# Binder design against the YHS-domain-containing protein: helices and tail on a mixed surface

The target is a bacterial protein annotated as containing a YHS domain, and the chain used here may be only one domain of it. The site poses a mixed chemical problem. Greasy side chains (the target's Leu47, Ala69, Met73 and Leu80) lie close to charged and polar ones (Arg51, Asp70, Gln81), with prolines and a glycine-rich loop alongside. A binder has to cover the greasy parts without stranding the polar ones.

Target sequence: MKRTIGVMGSSGGDFDDATLAAAYEVGRQIAKHDCVLVTGACPGLPLQAARGAKAEGGLVVGISPGLSADEHMYKYGSPLQYHDVTIYTGSGLMGREIANIRSSDIVIILGGRSGTLGEFAIAYDEGKLIGILQGSGGIADLAPQIVESLHKDTGAHIVYQADPAQLVEATLDMFDFTHHRRPSCFHRPPRTLVESWD

The starting design is a small helical protein. Its helix 3 and helix 4 lie on the target, and its C-terminal tail runs along the target's loops.

Starting design: GEDVDEEEMEEYIEELEEYIREEDFEEFKEVVEELFEGVKNRGELAKEAMIYLNMAIYYIAGKDKKVADKFADILLDTISKYGLYKYYN

Co-folded model of the target and the binder:
Amino acid sequence: MKRTIGVMGSSGGDFDDATLAAAYEVGRQIAKHDCVLVTGACPGLPLQAARGAKAEGGLVVGISPGLSADEHMYKYGSPLQYHDVTIYTGSGLMGREIANIRSSDIVIILGGRSGTLGEFAIAYDEGKLIGILQGSGGIADLAPQIVESLHKDTGAHIVYQADPAQLVEATLDMFDFTHHRRPSCFHRPPRTLVESWD
Amino acid sequence: GEDVDEEEMEEYIEELEEYIREEDFEEFKEVVEELFEGVKNRGELAKEAMIYLNMAIYYIAGKDKKVADKFADILLDTISKYGLYKYYN
């Protein structure tokens, strides 16, 4: 079974070329490691990751807030390009975030504004393994301060890396050998199953 | 160039749809750059142009993924060139 890596980040804003290229390279590295890219099917940084994943021949799945391709593109202003499969939840933007994060083994955060803050909060409370691309701005660069202020142990692990390849590799290593022994605050696997993963 | 109004935008979109049908990537690139140069300071028109072109690529070129991806690459590169990401939420 392939690992799923969800990429969350700004759908718009004033991106410099370095940030767009880093998002593209995150997507390329996800595909290079034979992982499935999951996105919120939105424009901006997640779409650059989808483009990068497809350039490397990867599988890309989008989780849409819309009821259909037409609603996705027209109402939400989002393209469908670079996604092999798009799931139309009809949930609206916020409901889609939950489905996206829960479908991801690993959540990577790139830049980000208020929507990304919401996604980070859900990922953290779900006890996800979270990768933060350092230097991508926005929520990603504020994450250490946010986590320090939460005073809450959810089982989440957070990896900080400035290099896209190192970030993807570090999260996969942690997922395989460390993180899955820290269940989310909503679930605790049987002790026998947790011990067998060691 | 001069700012593009809604009627001119619709004319550009019709022309671009023909280039998608013809798989004319060079003319598509040239004309989409003219359009986005003309709407770069018109946020609502810029958003509409991006929406209509995404739909055009999907419905006209969507059965051939390689062709659709090439048009999408051109569109995405042009959005970046003119700083149009500022008009997304």

All structures here are computer models, and every binding outcome is an estimate derived from them; nothing has been measured. Each design below swaps residues in the best design so far and is compared with it.

## Helix 3, helix 4 and the tail

The first design combines Y58G on helix 3 with A72Y and L76Y on helix 4. In the starting design, the binder's Tyr58 packs on the target's Ala69, Met73 and Leu80, Ala72 sits against Gln81 and Tyr82, and Leu76 covers Leu47. Predicted affinity decreases sharply, so the starting design stays the best so far. The model no longer places the binder reliably, which leaves no new contacts to read. Glycine has no side chain to cover the greasy patch, and two added rings may crowd helix 4, but the three swaps cannot be separated.

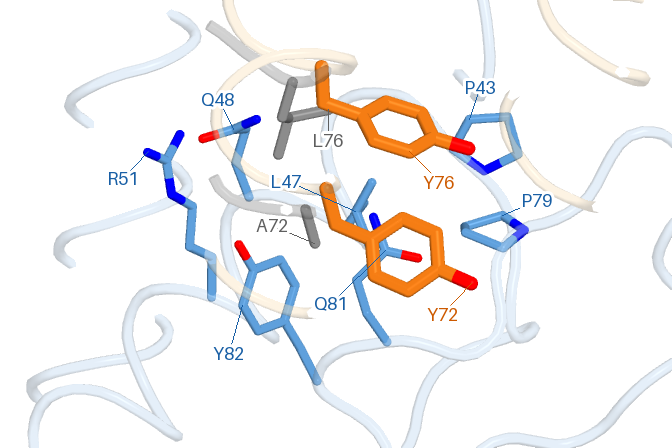
Close-up of L76Y and A72Y, with old side chains in gray, new ones in orange and target residues, including Leu47, Arg51, Gln81 and Tyr82, in blue. Dashes in these pictures mark polar contacts in a single prediction; a bond that most other predictions lack is treated as absent in the text.

The next design carries N54A and Y59L on helix 3 and Y88H in the tail. The binder's Asn54 packs on the target's Pro79, and its backbone hydrogen-bonds to Gln81. Tyr59 hydrogen-bonds to Asp70 and packs on Met73, while Tyr88 packs on Pro43. Again predicted affinity decreases sharply, and none of the swaps is kept. No dependable placement emerges. Leucine cannot hydrogen-bond to Asp70 through its side chain, which may contribute, though the other two swaps share the suspicion.

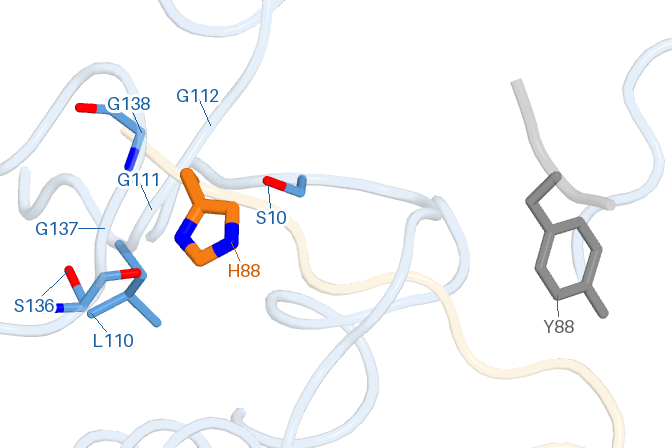
Close-up of Y88H, the variant laid onto the earlier design's pose, with the target's Ser10, Leu110 and Ser136 among the residues drawn.

L76W and Y88S come together next. The old Leu76 covers the target's Leu47, and the old Tyr88 packs on Pro43. Predicted affinity is about unchanged, and the best design so far stays as it was. The binder shifts on the surface: Trp76 now packs on Pro43, Gly77, Ser78, Pro79 and Gln81, while Ser88 has only a marginal contact with Ser11. The large aromatic surface of tryptophan may make up for what the small serine gives away.

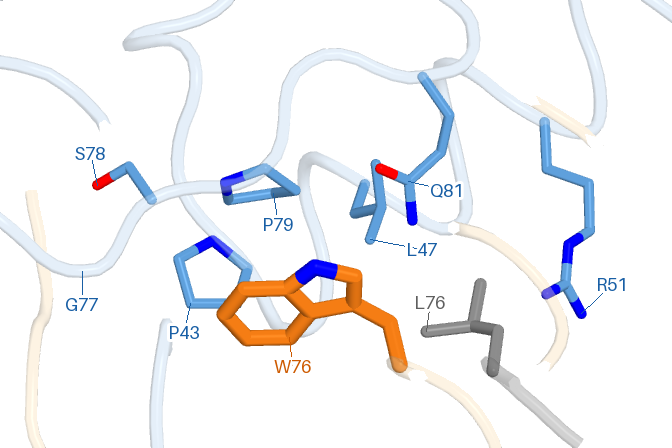
Close-up of L76W, with the target's Pro43, Leu47, Arg51, Pro79 and Gln81 among the residues drawn.

The same two positions change again in L76H and Y88L, joined by N89F at the very end of the tail. Leu76 and Tyr88 have the partners just described, and the backbone of the binder's Asn89 hydrogen-bonds to the target's Ser11 and Arg113. For this trio predicted affinity decreases, and the starting design is retained. The pose moves once more, with His76 against Pro79, Leu88 against Gly77 and Phe89 against Pro43 and Leu93. New contacts replace old ones, and they do not show which swap is costly.

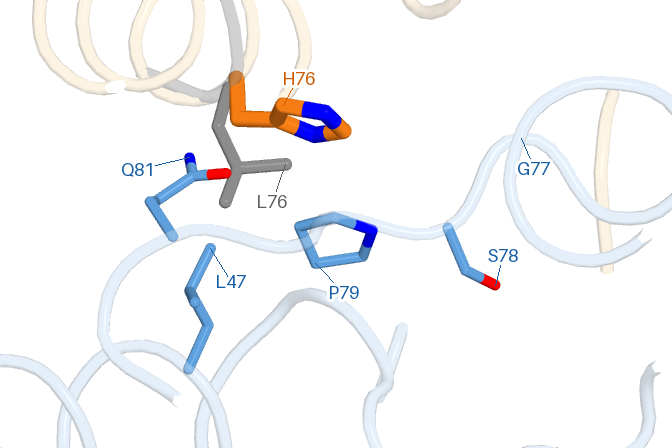
Close-up of L76H, the old binder laid onto the new pose, with the target's Leu47, Gly77, Ser78, Pro79 and Gln81.

## The C-terminal tail

Here the swaps are Y88F and N89Q, both in the tail. Tyr88 packs on the target's Pro43, and Asn89 makes its backbone hydrogen bonds to Ser11 and Arg113. There is no real change in predicted affinity, and neither swap is carried forward. The backbone of Phe88 now hydrogen-bonds to Arg113, while that of Gln89 keeps the bond to Ser11. Phenylalanine stays aromatic and glutamine stays polar, so the chemistry changes little.

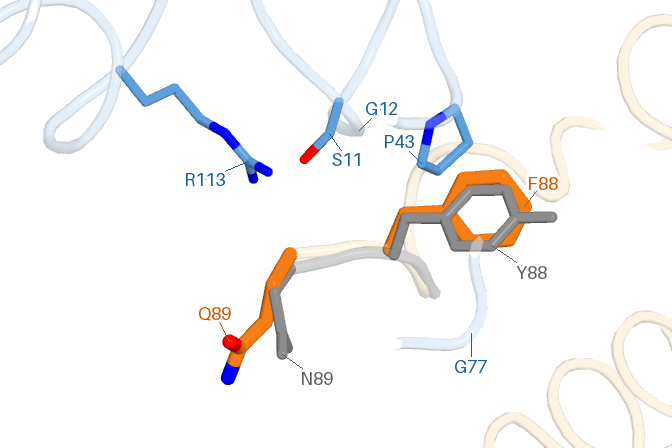
Close-up of Y88F and N89Q, with the target's Ser11, Gly12, Pro43, Gly77 and Arg113.

Y88F on its own removes only the hydroxyl of the tyrosine that packs on the target's Pro43. Predicted affinity holds level, and the best design so far keeps its tyrosine. The packing on Pro43 is no longer seen, but the backbone of Phe88 hydrogen-bonds to Arg113. One modest contact seems to stand in for another.

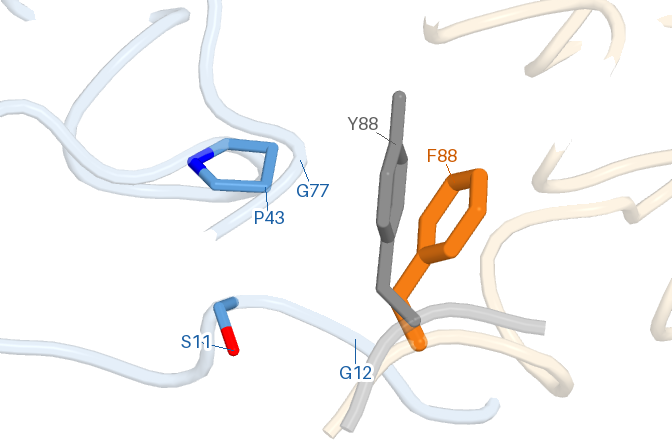
Close-up of Y88F, with the target's Ser11, Gly12, Pro43 and Gly77.

N89L, also alone, puts a greasy side chain where the asparagine backbone hydrogen-bonds to the target's Ser11 and Arg113. Predicted affinity stays about where it was, and Asn89 is retained. Leu89 only grazes those two residues, while on helix 4 the backbone of Ala72 gains a hydrogen bond to Tyr82. The end of the tail probably contributes little, or the gain offsets the loss.

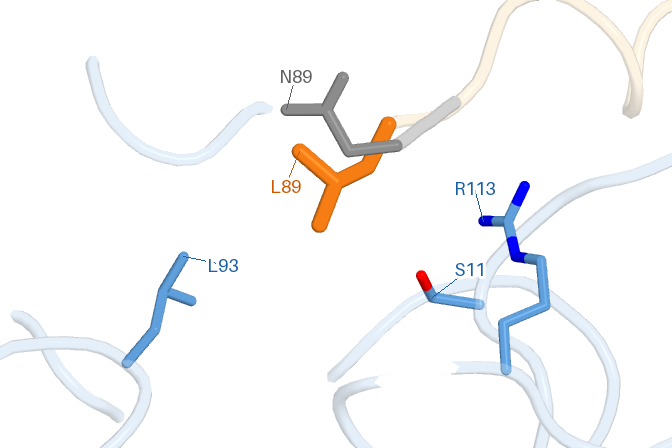
Close-up of N89L, with the target's Ser11, Leu93 and Arg113.

## The charged contact and the greasy patch

D73E is a single swap on helix 4 that keeps the negative charge and lengthens the side chain. The binder's Asp73 forms a salt bridge with the target's Arg51 and packs on it, and hydrogen-bonds to Tyr82 through both its backbone and its side chain. Predicted affinity decreases, so aspartate stays. Glu73 retains the salt bridge and the backbone hydrogen bond, but the packing on Arg51 and the side-chain hydrogen bond to Tyr82 disappear. Charge alone appears insufficient here; the shorter acid seems to fit better.

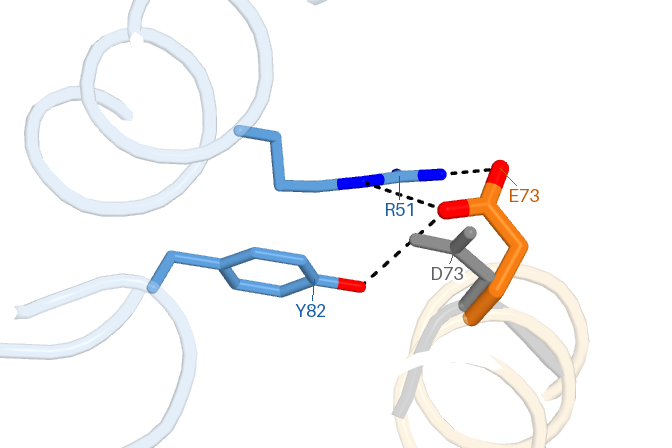
Close-up of D73E, with the target's Arg51 and Tyr82.

Y58F, another single swap, takes the hydroxyl off the helix 3 tyrosine that packs on the target's Ala69, Met73 and Leu80. Predicted affinity increases, and Phe58 is carried forward in the new best design so far. The ring packs on the same three residues, and the backbone of Ala72 gains a hydrogen bond to Tyr82. That bond also appears with N89L, without any benefit there, so it is unlikely to be the whole story. More plausibly, a purely greasy ring suits this patch better than one carrying a hydroxyl with no hydrogen-bond partner in the model.

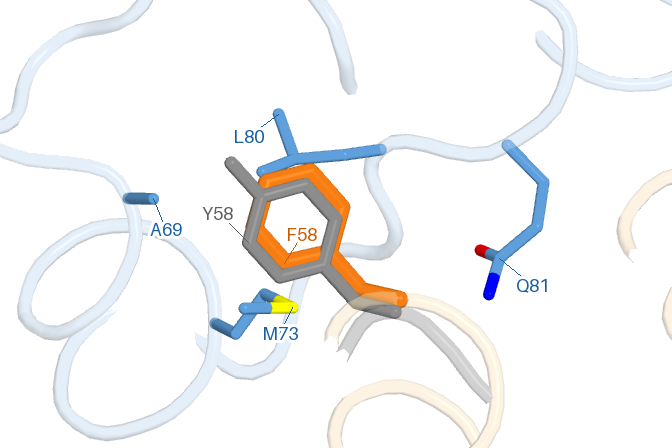
Close-up of Y58F, with the target's Ala69, Met73, Leu80 and Gln81.

Helix 4 then takes A68E, D69Y and L76Q together. Ala68 has no steady partner on the target, Asp69 packs on Tyr82, and Leu76 now touches Leu47, Gln48 and Tyr82. Predicted affinity increases, and all three swaps join Phe58 in the best design so far. Glu68 hydrogen-bonds to Gln81 and packs on it. Tyr69 packs on Lys54, Gln81 and Tyr82, and its side chain hydrogen-bonds to the backbone of Tyr82. Gln76 touches Leu47 and Arg51. Polar side chains that also offer surface seem to suit this edge, though the gain cannot be assigned to any one swap.

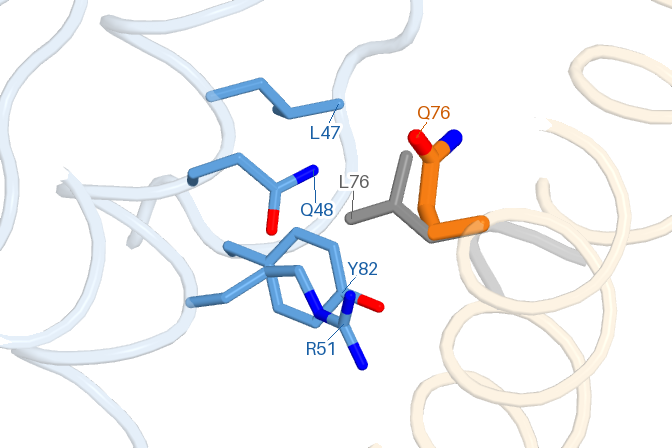
Close-up of L76Q, with the target's Leu47, Gln48, Arg51 and Tyr82.

## Along helix 3

N54S and I57F are paired on helix 3. Asn54 packs on the target's Pro79 while its backbone hydrogen-bonds to Gln81, and Ile57 makes only slight contact with Gln81. Predicted affinity decreases sharply; both original residues stay. The model loses a trustworthy pose. Serine offers less surface than asparagine and phenylalanine is bulkier than isoleucine, so either could be at fault.

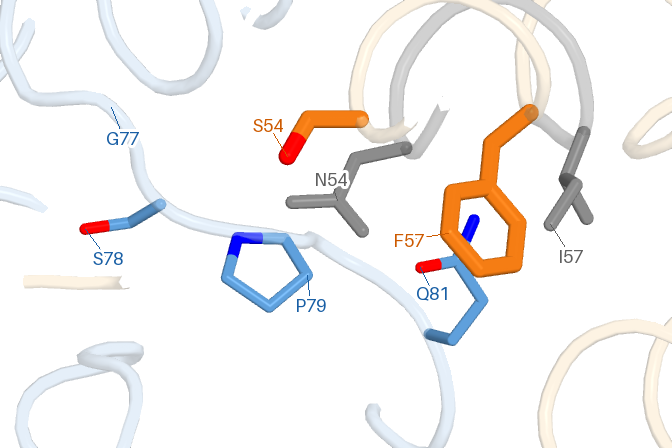
Close-up of N54S and I57F, the variant laid onto the earlier design's pose, with the target's Gly77, Ser78, Pro79 and Gln81.

M55L and F58W on helix 3 arrive with K86Q in the tail. Met55 packs on the target's Met73 and Tyr74, Phe58 covers Ala69, Met73 and Leu80, and the backbone of Lys86 pairs with that of Gly13. The result is a sharp decrease in predicted affinity, and none of these swaps is kept. Yet Leu55 and Gln86 keep their predecessors' contacts. Trp58 loses Ala69, and the neighboring Tyr59 no longer packs on Met73. Tryptophan may be too large for the patch, but these modest losses do not fully explain so large a drop.

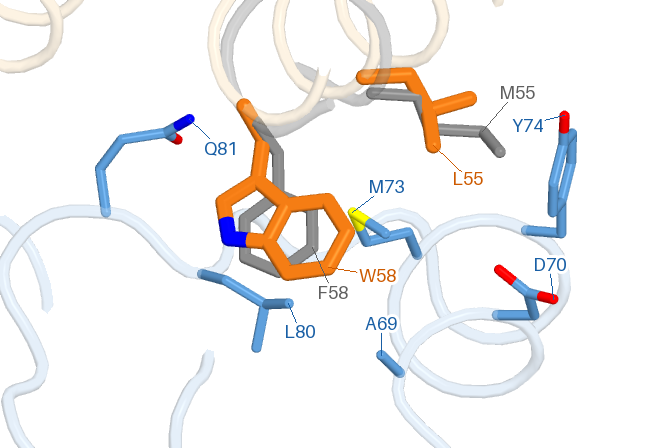
Close-up of F58W and M55L, with the target's Ala69, Asp70, Met73, Tyr74 and Leu80 among the residues drawn.

Next come N54L and Y59H on helix 3, with D77W on helix 4. Asn54 touches the target's Pro79 and Gln81 as before, Tyr59 hydrogen-bonds to Asp70 and packs on Met73, and Asp77 forms a salt bridge with Arg51. Predicted affinity decreases sharply, and the best design so far is untouched. No reliable arrangement is left to inspect. Tryptophan has no negative charge to offer Arg51, a likely cost, but one that cannot be isolated from the others.

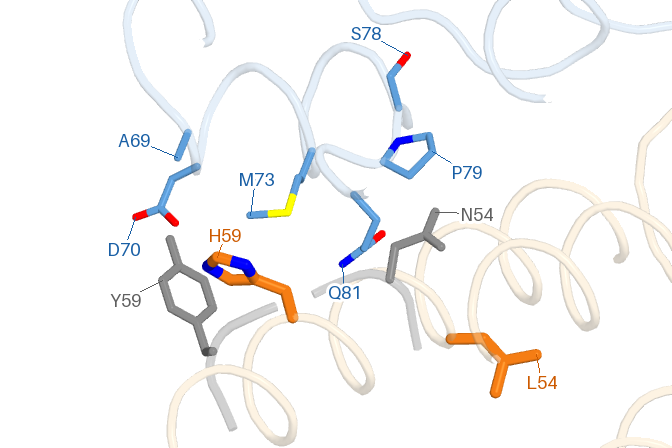
Close-up of Y59H and N54L, the variant laid onto the earlier design's pose, with the target's Ala69, Asp70, Met73, Pro79 and Gln81 among the residues drawn.

I57L and Y88L place leucine on helix 3 and in the tail. Ile57 grazes the target's Gln81, and Tyr88 packs on Pro43. Predicted affinity increases, and both leucines are carried forward. Leu57 now packs properly on Gln81, and Leu88 still packs on Pro43, although Met55 loses its contact with Tyr74. A better-placed greasy side chain at 57 is a possible reason, but the pair was not split.

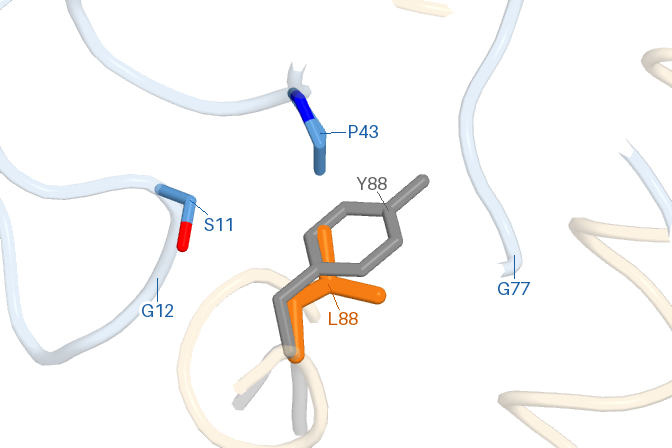
Close-up of Y88L, with the target's Ser11, Gly12, Pro43 and Gly77.

## The far end of helix 4

Q76F is a lone swap of the glutamine that packs on the target's Leu47. Predicted affinity decreases, so Gln76 stays. Phe76 gains packing on Pro79 and Tyr82 while keeping Leu47, but the neighboring Asp73 no longer packs on Arg51. More contact is not a better interface here; the bulky ring may disturb the charged pair beside it.

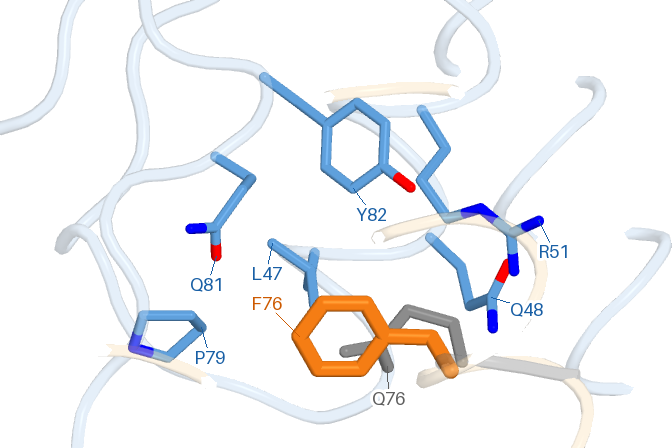
Close-up of Q76F, with the target's Leu47, Arg51, Pro79, Gln81 and Tyr82 among the residues drawn.

F58Y restores the original helix 3 tyrosine, alongside Q76K and D77E on helix 4. Phe58 packs on the target's Ala69, Met73 and Leu80, Gln76 on Leu47, and Asp77 forms its salt bridge with Arg51. Predicted affinity decreases sharply, and all three swaps are dropped. The binder has no settled position in the model. Tyrosine at 58 was tolerated in the starting design, so it is unlikely to be the sole cause; a lysine near Arg51 brings like charges together and may matter more.

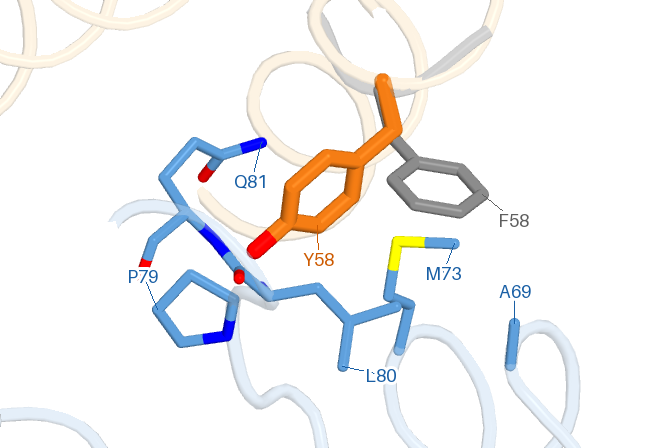
Close-up of F58Y, the variant laid onto the earlier design's pose, with the target's Ala69, Met73, Pro79, Leu80 and Gln81.

Y59T on helix 3 is combined with E68D and A72G on helix 4. Tyr59 hydrogen-bonds to the target's Asp70 and packs on Met73. Glu68 hydrogen-bonds to Gln81 and packs on it, and Ala72 packs on Gln81 and Tyr82, with a backbone hydrogen bond to Tyr82. Predicted affinity decreases sharply, leaving the best design so far in place. The modelled pose is again unreliable. Every swap shrinks a side chain, so lost contact surface is a reasonable suspect, without showing which loss matters most.

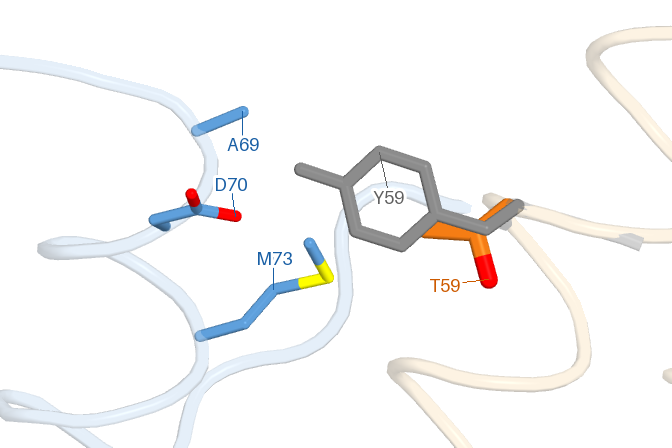
Close-up of Y59T, the variant laid onto the earlier design's pose, with the target's Ala69, Asp70 and Met73.

## What this target wants from a binder

The best design overall carries I57L, Y58F, A68E, D69Y, L76Q and Y88L, and its predicted affinity is far higher than that of the starting design.

Final design: GEDVDEEEMEEYIEELEEYIREEDFEEFKEVVEELFEGVKNRGELAKEAMIYLNMALFYIAGKDKKVEYKFADILQDTISKYGLYKYLN

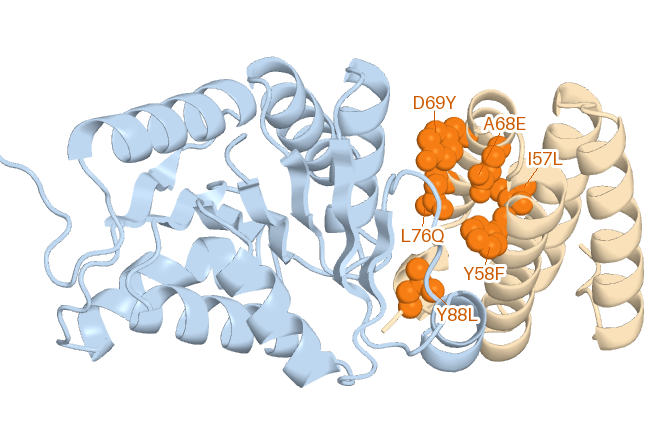
The whole final complex, with the target in pale blue, the binder in pale orange and the side chains that differ from the start as orange spheres.

The predictions favor a greasy aromatic ring at binder position 58, over the target's Ala69, Met73 and Leu80. Phenylalanine beats tyrosine there in a direct comparison, while glycine and tryptophan appear only in failing combinations. At 73 they favor aspartate, which pairs with Arg51 and also reaches Tyr82; glutamate alone is worse.

Other lessons are less certain because swaps came together. Tyrosine at 59, asparagine at 54 and aspartate at 77 are best kept, since every design that changes them does far worse, always with other swaps present. Glutamate at 68, tyrosine at 69 and glutamine at 76 are favored as a set that meets Gln81, Tyr82, Leu47 and Arg51. At 76, phenylalanine is worse than glutamine, and a positive charge near Arg51 looks risky. Leucine at 57 is favored alongside leucine at 88.

The tail is more forgiving: phenylalanine at 88 or leucine at 89 alone changes little. Effort is better spent on the two helices, matching greasy to greasy and acid to arginine, and avoiding bulk that disturbs a working neighbor.